Variants of an antibody Fv against ribosomal protein eS24

The target was small ribosomal subunit protein eS24 from Sulfolobus acidocaldarius: MSQQIKIKVSDKVEGIVERDIQNNVANRRELYIKLFHIGSGTPSRKELVKAIASTFSTAEDLVVVKKVFTNYGSGISYARVNVYKDKDSLQKLEPQYLIGRDTGQKIKKGGKSAQKQQ

The starting Fv had a heavy chain (HC) and a light chain (LC), each numbered sequentially: VH: QITLKESGPTLVKPTQTLTLTCTFSGFSLSTGGDVDSWIRQPPGKALEWLASILFFDLKLNNPSLKSRLTVTKDTSKNQVVLTMTNMDPVDTATYYCARDDDQVSEQPVFDIWGQGTLVTVSS VL: DIQMTQSPSSLSTSVGDRVTITCRASQDISKNLAWYQQKPGKAPKLLIYAASSLQSGVASRFSGSGSGTDFTFTISSLQPEDVATYFCQQVYDVPFTFGQGTKLEIK

Backbone model:
Amino acid sequence: MSQQIKIKVSDKVEGIVERDIQNNVANRRELYIKLFHIGSGTPSRKELVKAIASTFSTAEDLVVVKKVFTNYGSGISYARVNVYKDKDSLQKLEPQYLIGRDTGQKIKKGGKSAQKQQ
Amino acid sequence: QITLKESGPTLVKPTQTLTLTCTFSGFSLSTGGDVDSWIRQPPGKALEWLASILFFDLKLNNPSLKSRLTVTKDTSKNQVVLTMTNMDPVDTATYYCARDDDQVSEQPVFDIWGQGTLVTVSS
Amino acid sequence: DIQMTQSPSSLSTSVGDRVTITCRASQDISKNLAWYQQKPGKAPKLLIYAASSLQSGVASRFSGSGSGTDFTFTISSLQPEDVATYFCQQVYDVPFTFGQGTKLEIK
Repeated sequence: MSQQIKIKVSDKVEGIVERDIQNNVANRRELYIKLFHIGSGTPSRKELVKAIASTFSTAEDLVVVKKVFTNYGSGISYARVNVYKDKDSLQKLEPQYLIGRDTGQKIKKGGKSAQKQQ
Repeated sequence: QITLKESGPTLVKPTQTLTLTCTFSGFSLSTGGDVDSWIRQPPGKALEWLASILFFDLKLNNPSLKSRLTVTKDTSKNQVVLTMTNMDPVDTATYYCARDDDQVSEQPVFDIWGQGTLVTVSS
Repeated sequence: DIQMTQSPSSLSTSVGDRVTITCRASQDISKNLAWYQQKPGKAPKLLIYAASSLQSGVASRFSGSGSGTDFTFTISSLQPEDVATYFCQQVYDVPFTFGQGTKLEIK
């Protein structure tokens, strides 16, 4: 029986990894996390990245938060996160909007041109 | 090119159950990362989010509609289905399916929409 | 539920004019806000996400700003094809609520 991985985001926010999929073709782990934040707000992307990197003993720049859905009334959020083995795989496979978000550039999506922001 | 098309009855009597189908073209549904949602718009009124089906069939429903809503995904038919029980004249609206393409933002977005289908609920 | 209050409810102005539409959230939603354009008989079209980020394929005359509770949508120089109803939407918490819309017309 496998043990569920717990993530401590803060004193008031913790999570459980509900699915942990190893993607060897993409050199990444694909995490599906249920977050409990009753009495506090939804954790920020930076807080999640830090907590996940700590939990999996990896660098923060290898962790990508893909999507977060929040049900504030229940104090529960659902997050999808990728943890890469290396930066080359991350940069090759992650959508350009993430790379542009870090550099201030907005990158083309799905064959349509987006206006660059710099 | 991804397209979404809503189909189902255009006239429903009060108390009946509405079943609407969203059919996807140019894309194959999976249980993975994409998010599919139902949103409605009563004539001349604001849009109202109804429900989303998230990765691995996680479901979020609008609390104001309680347990009236069921959303399911059928990857073999490339369809997402909304079931809404106990229809009432106030539920008359154009119903849209919409997709959150995982390529835009970490925030929920609705960047791809169907054309909508008008559902009238009257006695 | 987070209420979204949009202003004005309608606006009539001239081609080339600057258009400003505001949206106020009933609580702090950070930058979890989107703007949509909807033409009669059509589905909404996403213009702006994350309060200020321009969606792919959307003209640069459209912009958004704000954070917290107060948000602004701007068309820098109104074009004839911009006649539509415009909606804000918060994506901070379910239910993802929409403003009631601003109907934009040309004089």

All structures, and all judgements of whether a mutation helped, harmed or preserved binding, were computed rather than measured.

Trial 1 made HC E106→D. The glutamate formed salt bridges with target R45 and R101 and a backbone hydrogen bond with V68 (residues without a chain label are the target's). Predicted affinity was essentially unchanged, and the starting design remained the current lead. Aspartate gave up the V68 bond but kept both salt bridges and reached Y97 and L98, which may have compensated.

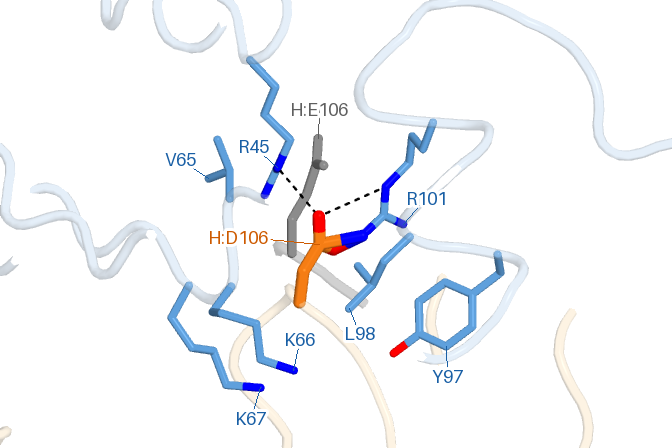
HC E106→D near target R45, L98 and R101, with the old side chain gray, the new one orange and target residues blue. In every panel, a dashed line is a polar contact in that particular model; a bond that most other predictions lack is treated as absent in the text.

Trial 2 combined HC D100→M, replacing a salt-bridge partner of K67, with LC L54→H, at a site without stable target contact. Computed binding went down slightly. The Fv adopted a different pose in which neither new residue held on to the target. Loss of the charge pair was a plausible cause, although the mutations were not tested separately.

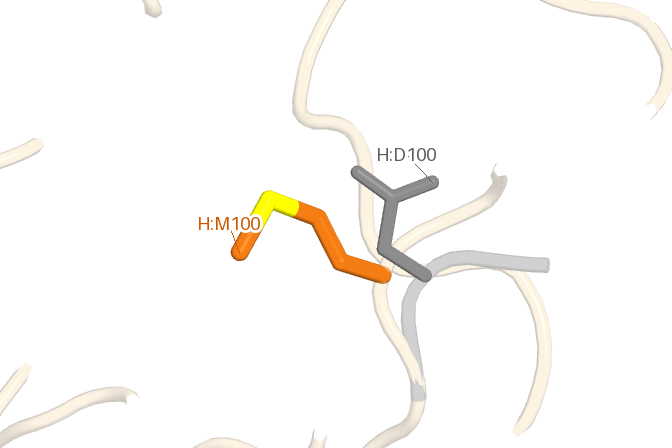
HC D100→M, with the old binder laid onto the new pose and no target residue near enough to draw.

Trial 3 paired LC S53→N with LC D93→S. The serine had no lasting contact, while the aspartate lay against Y72 and hydrogen-bonded to its backbone. The variant was a better predicted binder and became the current lead. LC S93 made the same contacts as the aspartate, and LC N53 had no consistent partner, so the contacts did not explain the gain.

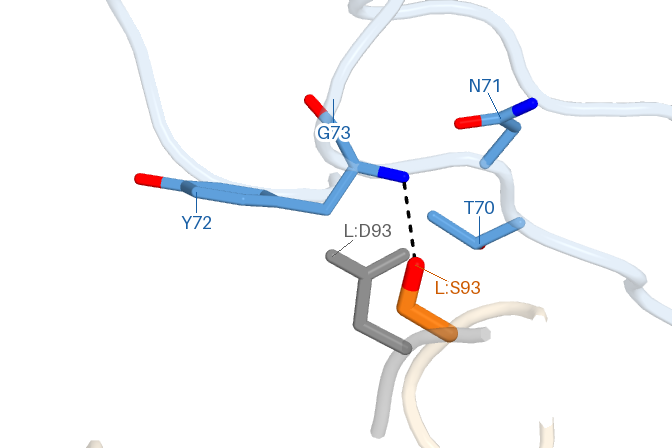
LC D93→S beside target T70, N71 and Y72.

Trial 4 introduced HC F55→W in CDR-H2, where phenylalanine rested against Y32, Y78, A79 and R80. Predicted affinity rose, and the mutation was carried forward. Tryptophan kept those partners and added K67, although LC S93 lost its hydrogen bond to Y72. The larger indole probably covered more of this patch, where tyrosine rings and the long side chains of lysine and arginine suit an aromatic face.

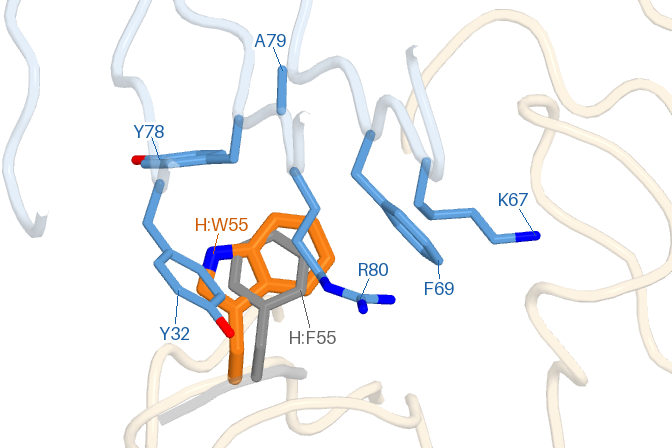
HC F55→W among target Y32, K67, Y78, A79 and R80.

Trial 5 made HC W55→D on that patch, LC Y92→I beside Y72, and LC V94→T, where valine touched N71 and bonded to the T70 backbone. Computed binding went down sharply. In a shifted pose, HC D55 bonded to Y32 and R80 but left K67, Y78 and A79, LC I92 only grazed T70, and LC T94 added hydrogen bonds. The new polar contacts apparently could not replace the lost aromatic packing.

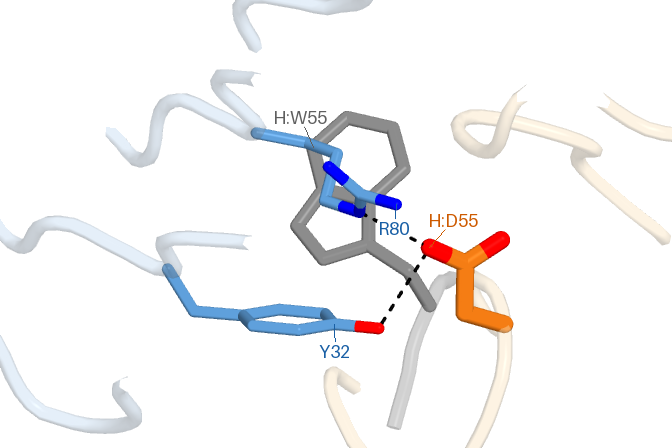
HC W55→D near target Y32 and R80, with the old binder laid onto the new pose.

Trial 6 tested LC S30→D and LC K31→D, at CDR-L1 positions that did not engage the target. The predicted effect was neutral, and the current lead stood. Neither aspartate found a steady partner, suggesting that the added negative charge lay too far from the target's basic residues to matter.

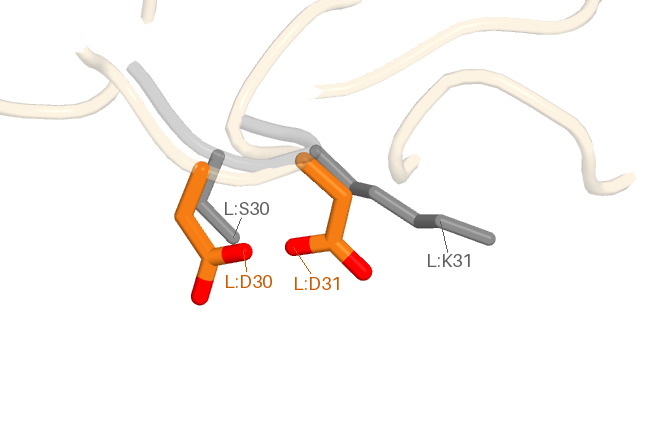
LC S30→D and LC K31→D, with no target residue near enough to draw.

Trial 7 combined HC S52→Y, HC V104→I and HC S105→F. The first two original residues brushed F69 and Y97, respectively, and the third made a backbone hydrogen bond to K67. The result was a poorer predicted binder. HC Y52 met F69, HC I104 reached K67 and K109, and HC F105 lay against K66, Q96, Y97 and I107. However, the pose shifted and HC V35 and HC L54 left F69, so the added bulk may have displaced existing packing.

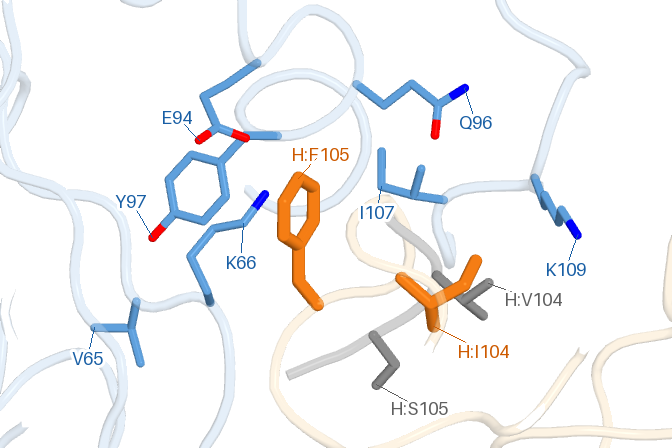
HC S105→F and HC V104→I near target K66, Q96, Y97, I107 and K109.

Trial 8 made HC V104→L alone, replacing the valine that skimmed Y97. Computed binding held level, and the mutation was not kept. Leucine gained a backbone hydrogen bond to Y97 while HC E106 lost its salt bridge to R45, changes that perhaps offset each other.

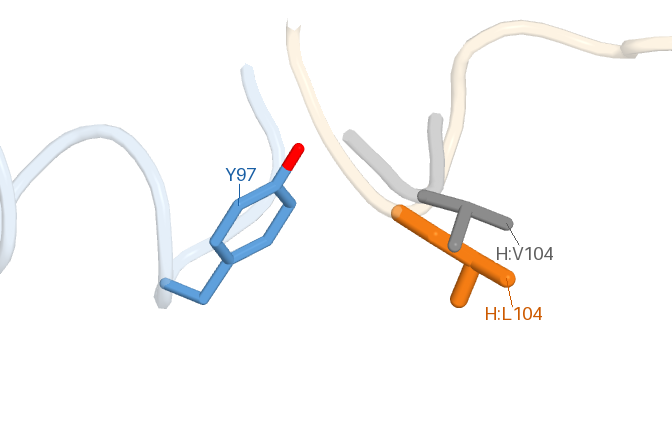
HC V104→L beside target Y97.

Trial 9 brought together HC L58→F, HC Q103→D and LC S93→D. The leucine touched Y78, the glutamine P95, and the serine T70 and Y72. Predicted affinity scarcely moved, leaving the current lead in place. HC F58 added E18, HC D103 made a backbone hydrogen bond to K66, and LC D93 bonded to the Y72 backbone. Loss of the salt bridge between HC D102 and R80 may have cancelled these additions.

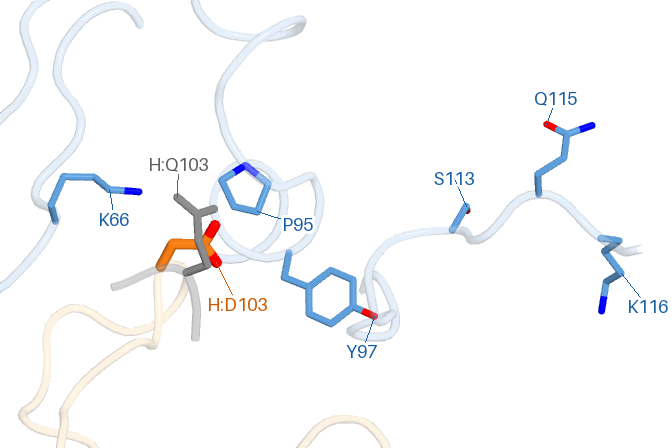
HC Q103→D near target K66, P95 and Y97.

Trial 10 comprised HC G26→L, HC L58→S and HC D100→Y. The glycine had no regular partner, the leucine lay on Y78, and the aspartate paired with K67. The predicted effect was strongly negative. No reliable pose emerged, so new contacts could not be assigned. Removing a hydrophobic contact and a salt bridge together was one possible cause.

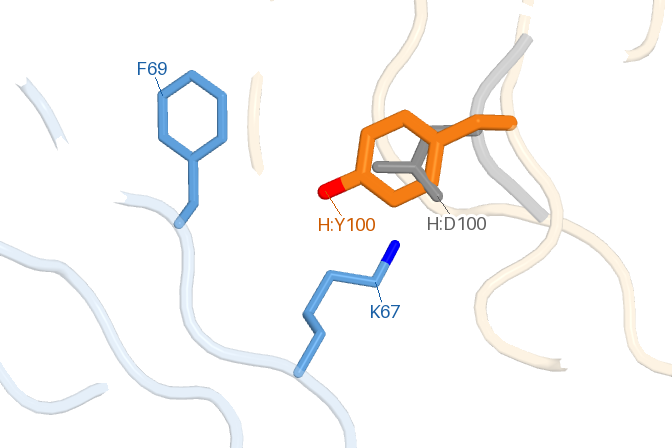
HC D100→Y with target K67 and F69.

Trial 11 made HC F56→I, HC D101→W and LC Y92→I. The phenylalanine covered R19, I21 and Y32, the aspartate lightly touched K67, and the tyrosine leaned on Y72. Predicted affinity fell steeply. The Fv could not be placed with confidence, leaving it unclear whether the lost rings or the bulky addition to CDR-H3 mattered more.

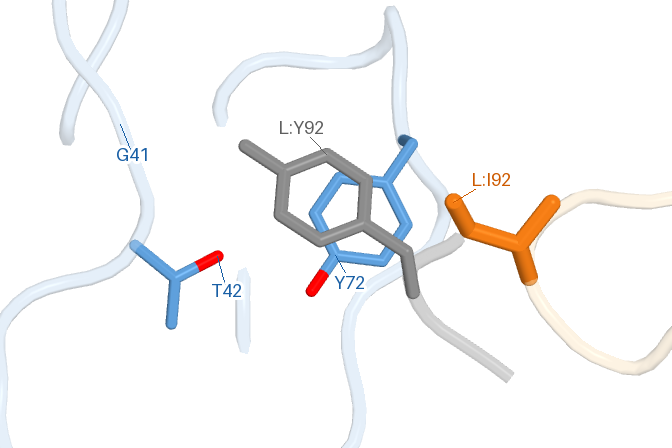
LC Y92→I with target G41, T42 and Y72.

Trial 12 combined HC W55→F on the patch around Y78, HC Q103→D beside P95, and HC E106→G, where glutamate bonded to R45, R101 and V68. This variant was a far poorer predicted binder. The pose shifted, and although HC F55 still covered its patch and HC D103 reached R101, glycine made only a backbone bond with T70. Lost arginine contacts and a more flexible loop probably contributed.

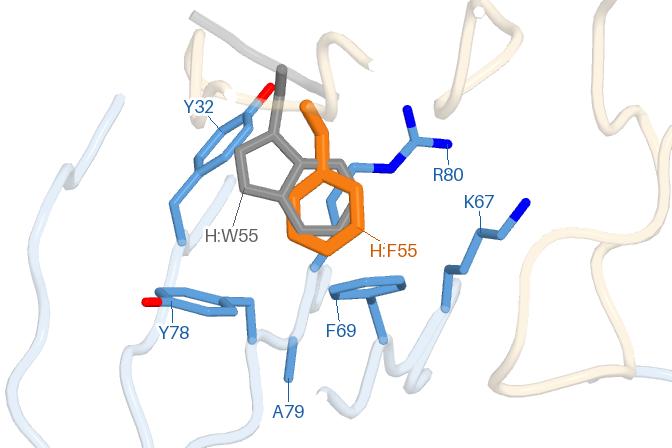
HC W55→F among target Y32, K67, F69, Y78 and R80.

Trial 13 tested HC Q103→L, again at the position resting on P95. Computed binding stayed about the same, and the glutamine was retained. Leucine kept the P95 contact and added K108, while HC E106 lost its salt bridge to R101. The position seemed to have no strict need for a polar side chain.

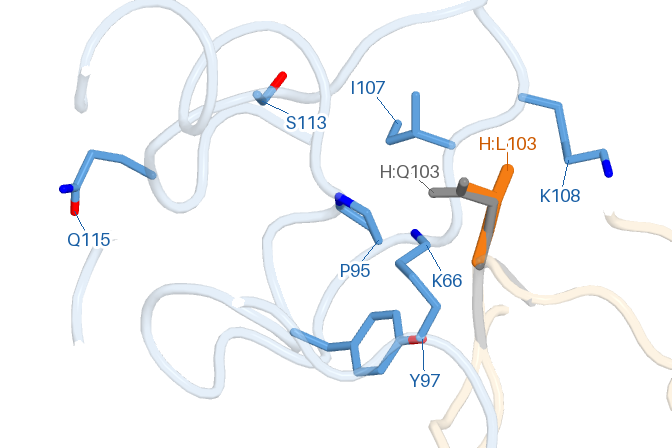
HC Q103→L near target K66, P95 and K108.

Trial 14 introduced HC E106→P, LC K31→D and LC V94→T. The glutamate engaged R45, R101 and V68, the lysine had no stable contact, and the valine met T70 and N71. Predicted affinity rose slightly, and all three mutations entered the current lead. Proline gave up the salt bridges but kept the V68 backbone bond and sat against R45 and L98. Threonine added hydrogen bonds to N71 and the Y72 backbone, while LC D31 just reached R101. A stiffer loop and the extra hydrogen bonds may have helped, but no single mutation could be credited.

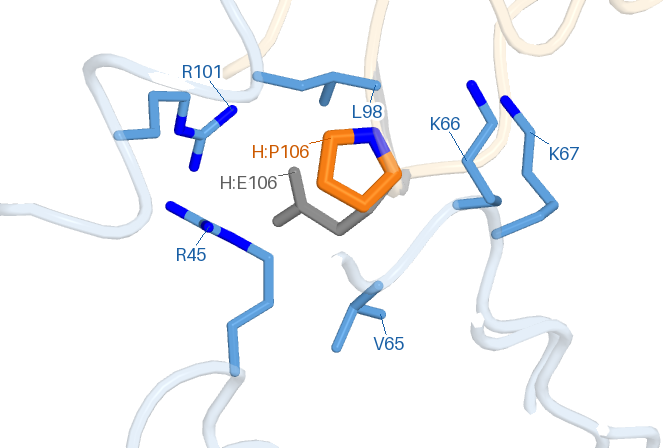
HC E106→P near target R45, L98 and R101.

Trial 15 made HC P106→E, LC N53→S and LC S93→D. The proline contacted R45, L98 and V68, the asparagine now hydrogen-bonded to Y97, and the serine touched T70 and Y72. The predicted effect was negative. In a shifted pose, glutamate failed to regain its salt bridges and LC S53 lost Y97, although LC D93 bonded to the Y72 backbone. The unpaired charge and the missing Y97 bond were possible causes.

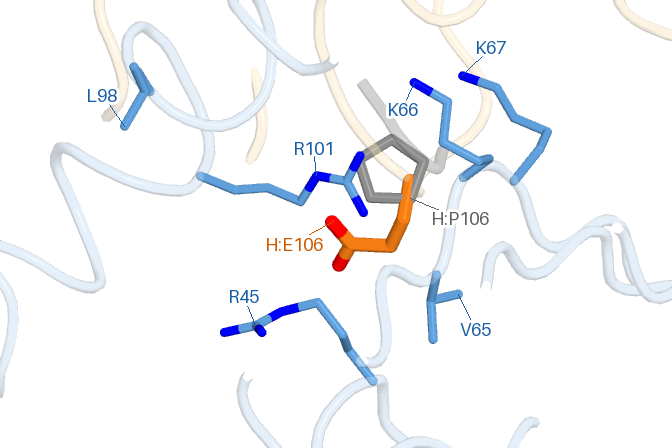
HC P106→E near target R45, V65 and R101.

Trial 16 combined HC W55→F on the patch around Y78, HC Q103→D beside P95, and HC P106→L next to R45 and L98. Computed binding went down by a large margin. Phenylalanine kept the same partners, leucine held R45 and V68 but lost L98, and aspartate paired with K66 while approaching the like charge of E94. A smaller ring, a looser loop and charge repulsion could each have played a part.

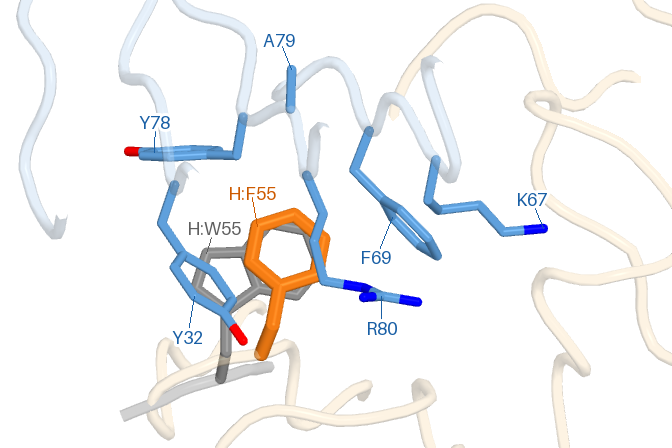
HC W55→F against target Y32, K67, Y78, A79 and R80.

Trial 17 made HC V109→L, where valine was in marginal contact with K67. The predicted effect was negligible, and the current lead was kept. Leucine touched K67 just as lightly, suggesting that its extra length found little to pack against.

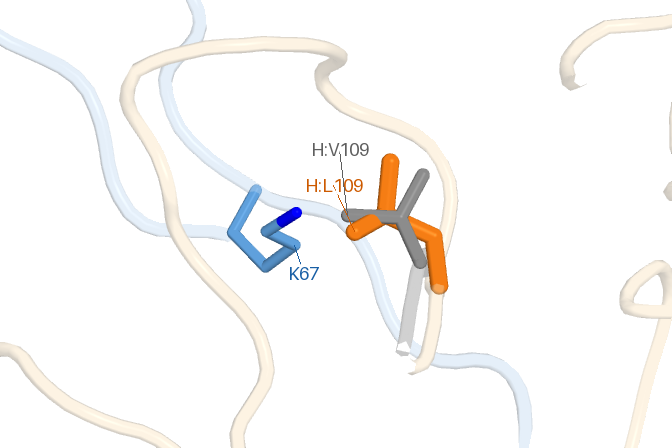
HC V109→L beside target K67.

The best design overall came from trial 14 and carried HC F55→W, HC E106→P, LC K31→D, LC S53→N, LC D93→S and LC V94→T. It was a far better predicted binder than the start, with a confidently modelled interface: VH: QITLKESGPTLVKPTQTLTLTCTFSGFSLSTGGDVDSWIRQPPGKALEWLASILWFDLKLNNPSLKSRLTVTKDTSKNQVVLTMTNMDPVDTATYYCARDDDQVSPQPVFDIWGQGTLVTVSS VL: DIQMTQSPSSLSTSVGDRVTITCRASQDISDNLAWYQQKPGKAPKLLIYAASNLQSGVASRFSGSGSGTDFTFTISSLQPEDVATYFCQQVYSTPFTFGQGTKLEIK

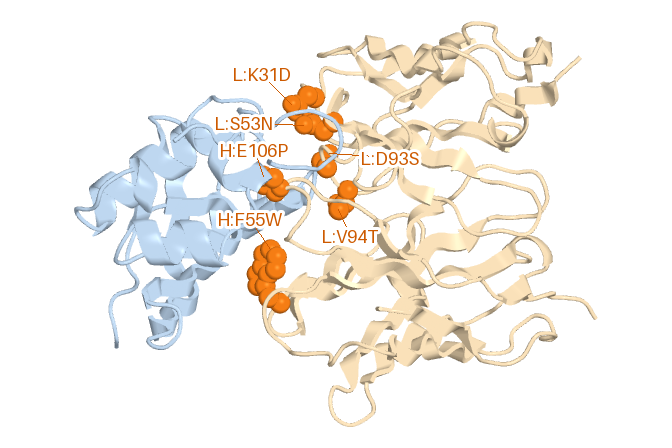
The final complex, with the target pale blue, the binder pale orange and side chains that differ from the start as orange spheres.

The predictions favored a binder that covered the target's exposed strands with hydrophobic side chains. HC V35, HC L54, HC L60, HC P108 and LC F96 surrounded F69, HC L58 lay on Y78, and HC F56 met R19 and Y32. The clearest preference was for the large aromatic HC W55, the only gain traced to a single mutation. Acidic HC D100 and HC D102 complemented K67 and R80, while HC P106 bonded to the V68 backbone without needing a charge. Small polar side chains at LC S93 and LC T94 suited the stretch from T70 to Y72, and LC N53 offered Y97 a hydrogen bond.

The predictions disfavored combinations that removed the rings of HC W55, HC F56 or LC Y92, replaced HC D100, crowded the area around HC S52 and HC S105, or put glycine or leucine at HC position 106, although none of these changes was tested alone. Leucine at HC positions 103, 104 or 109 was tolerated but brought no predicted benefit.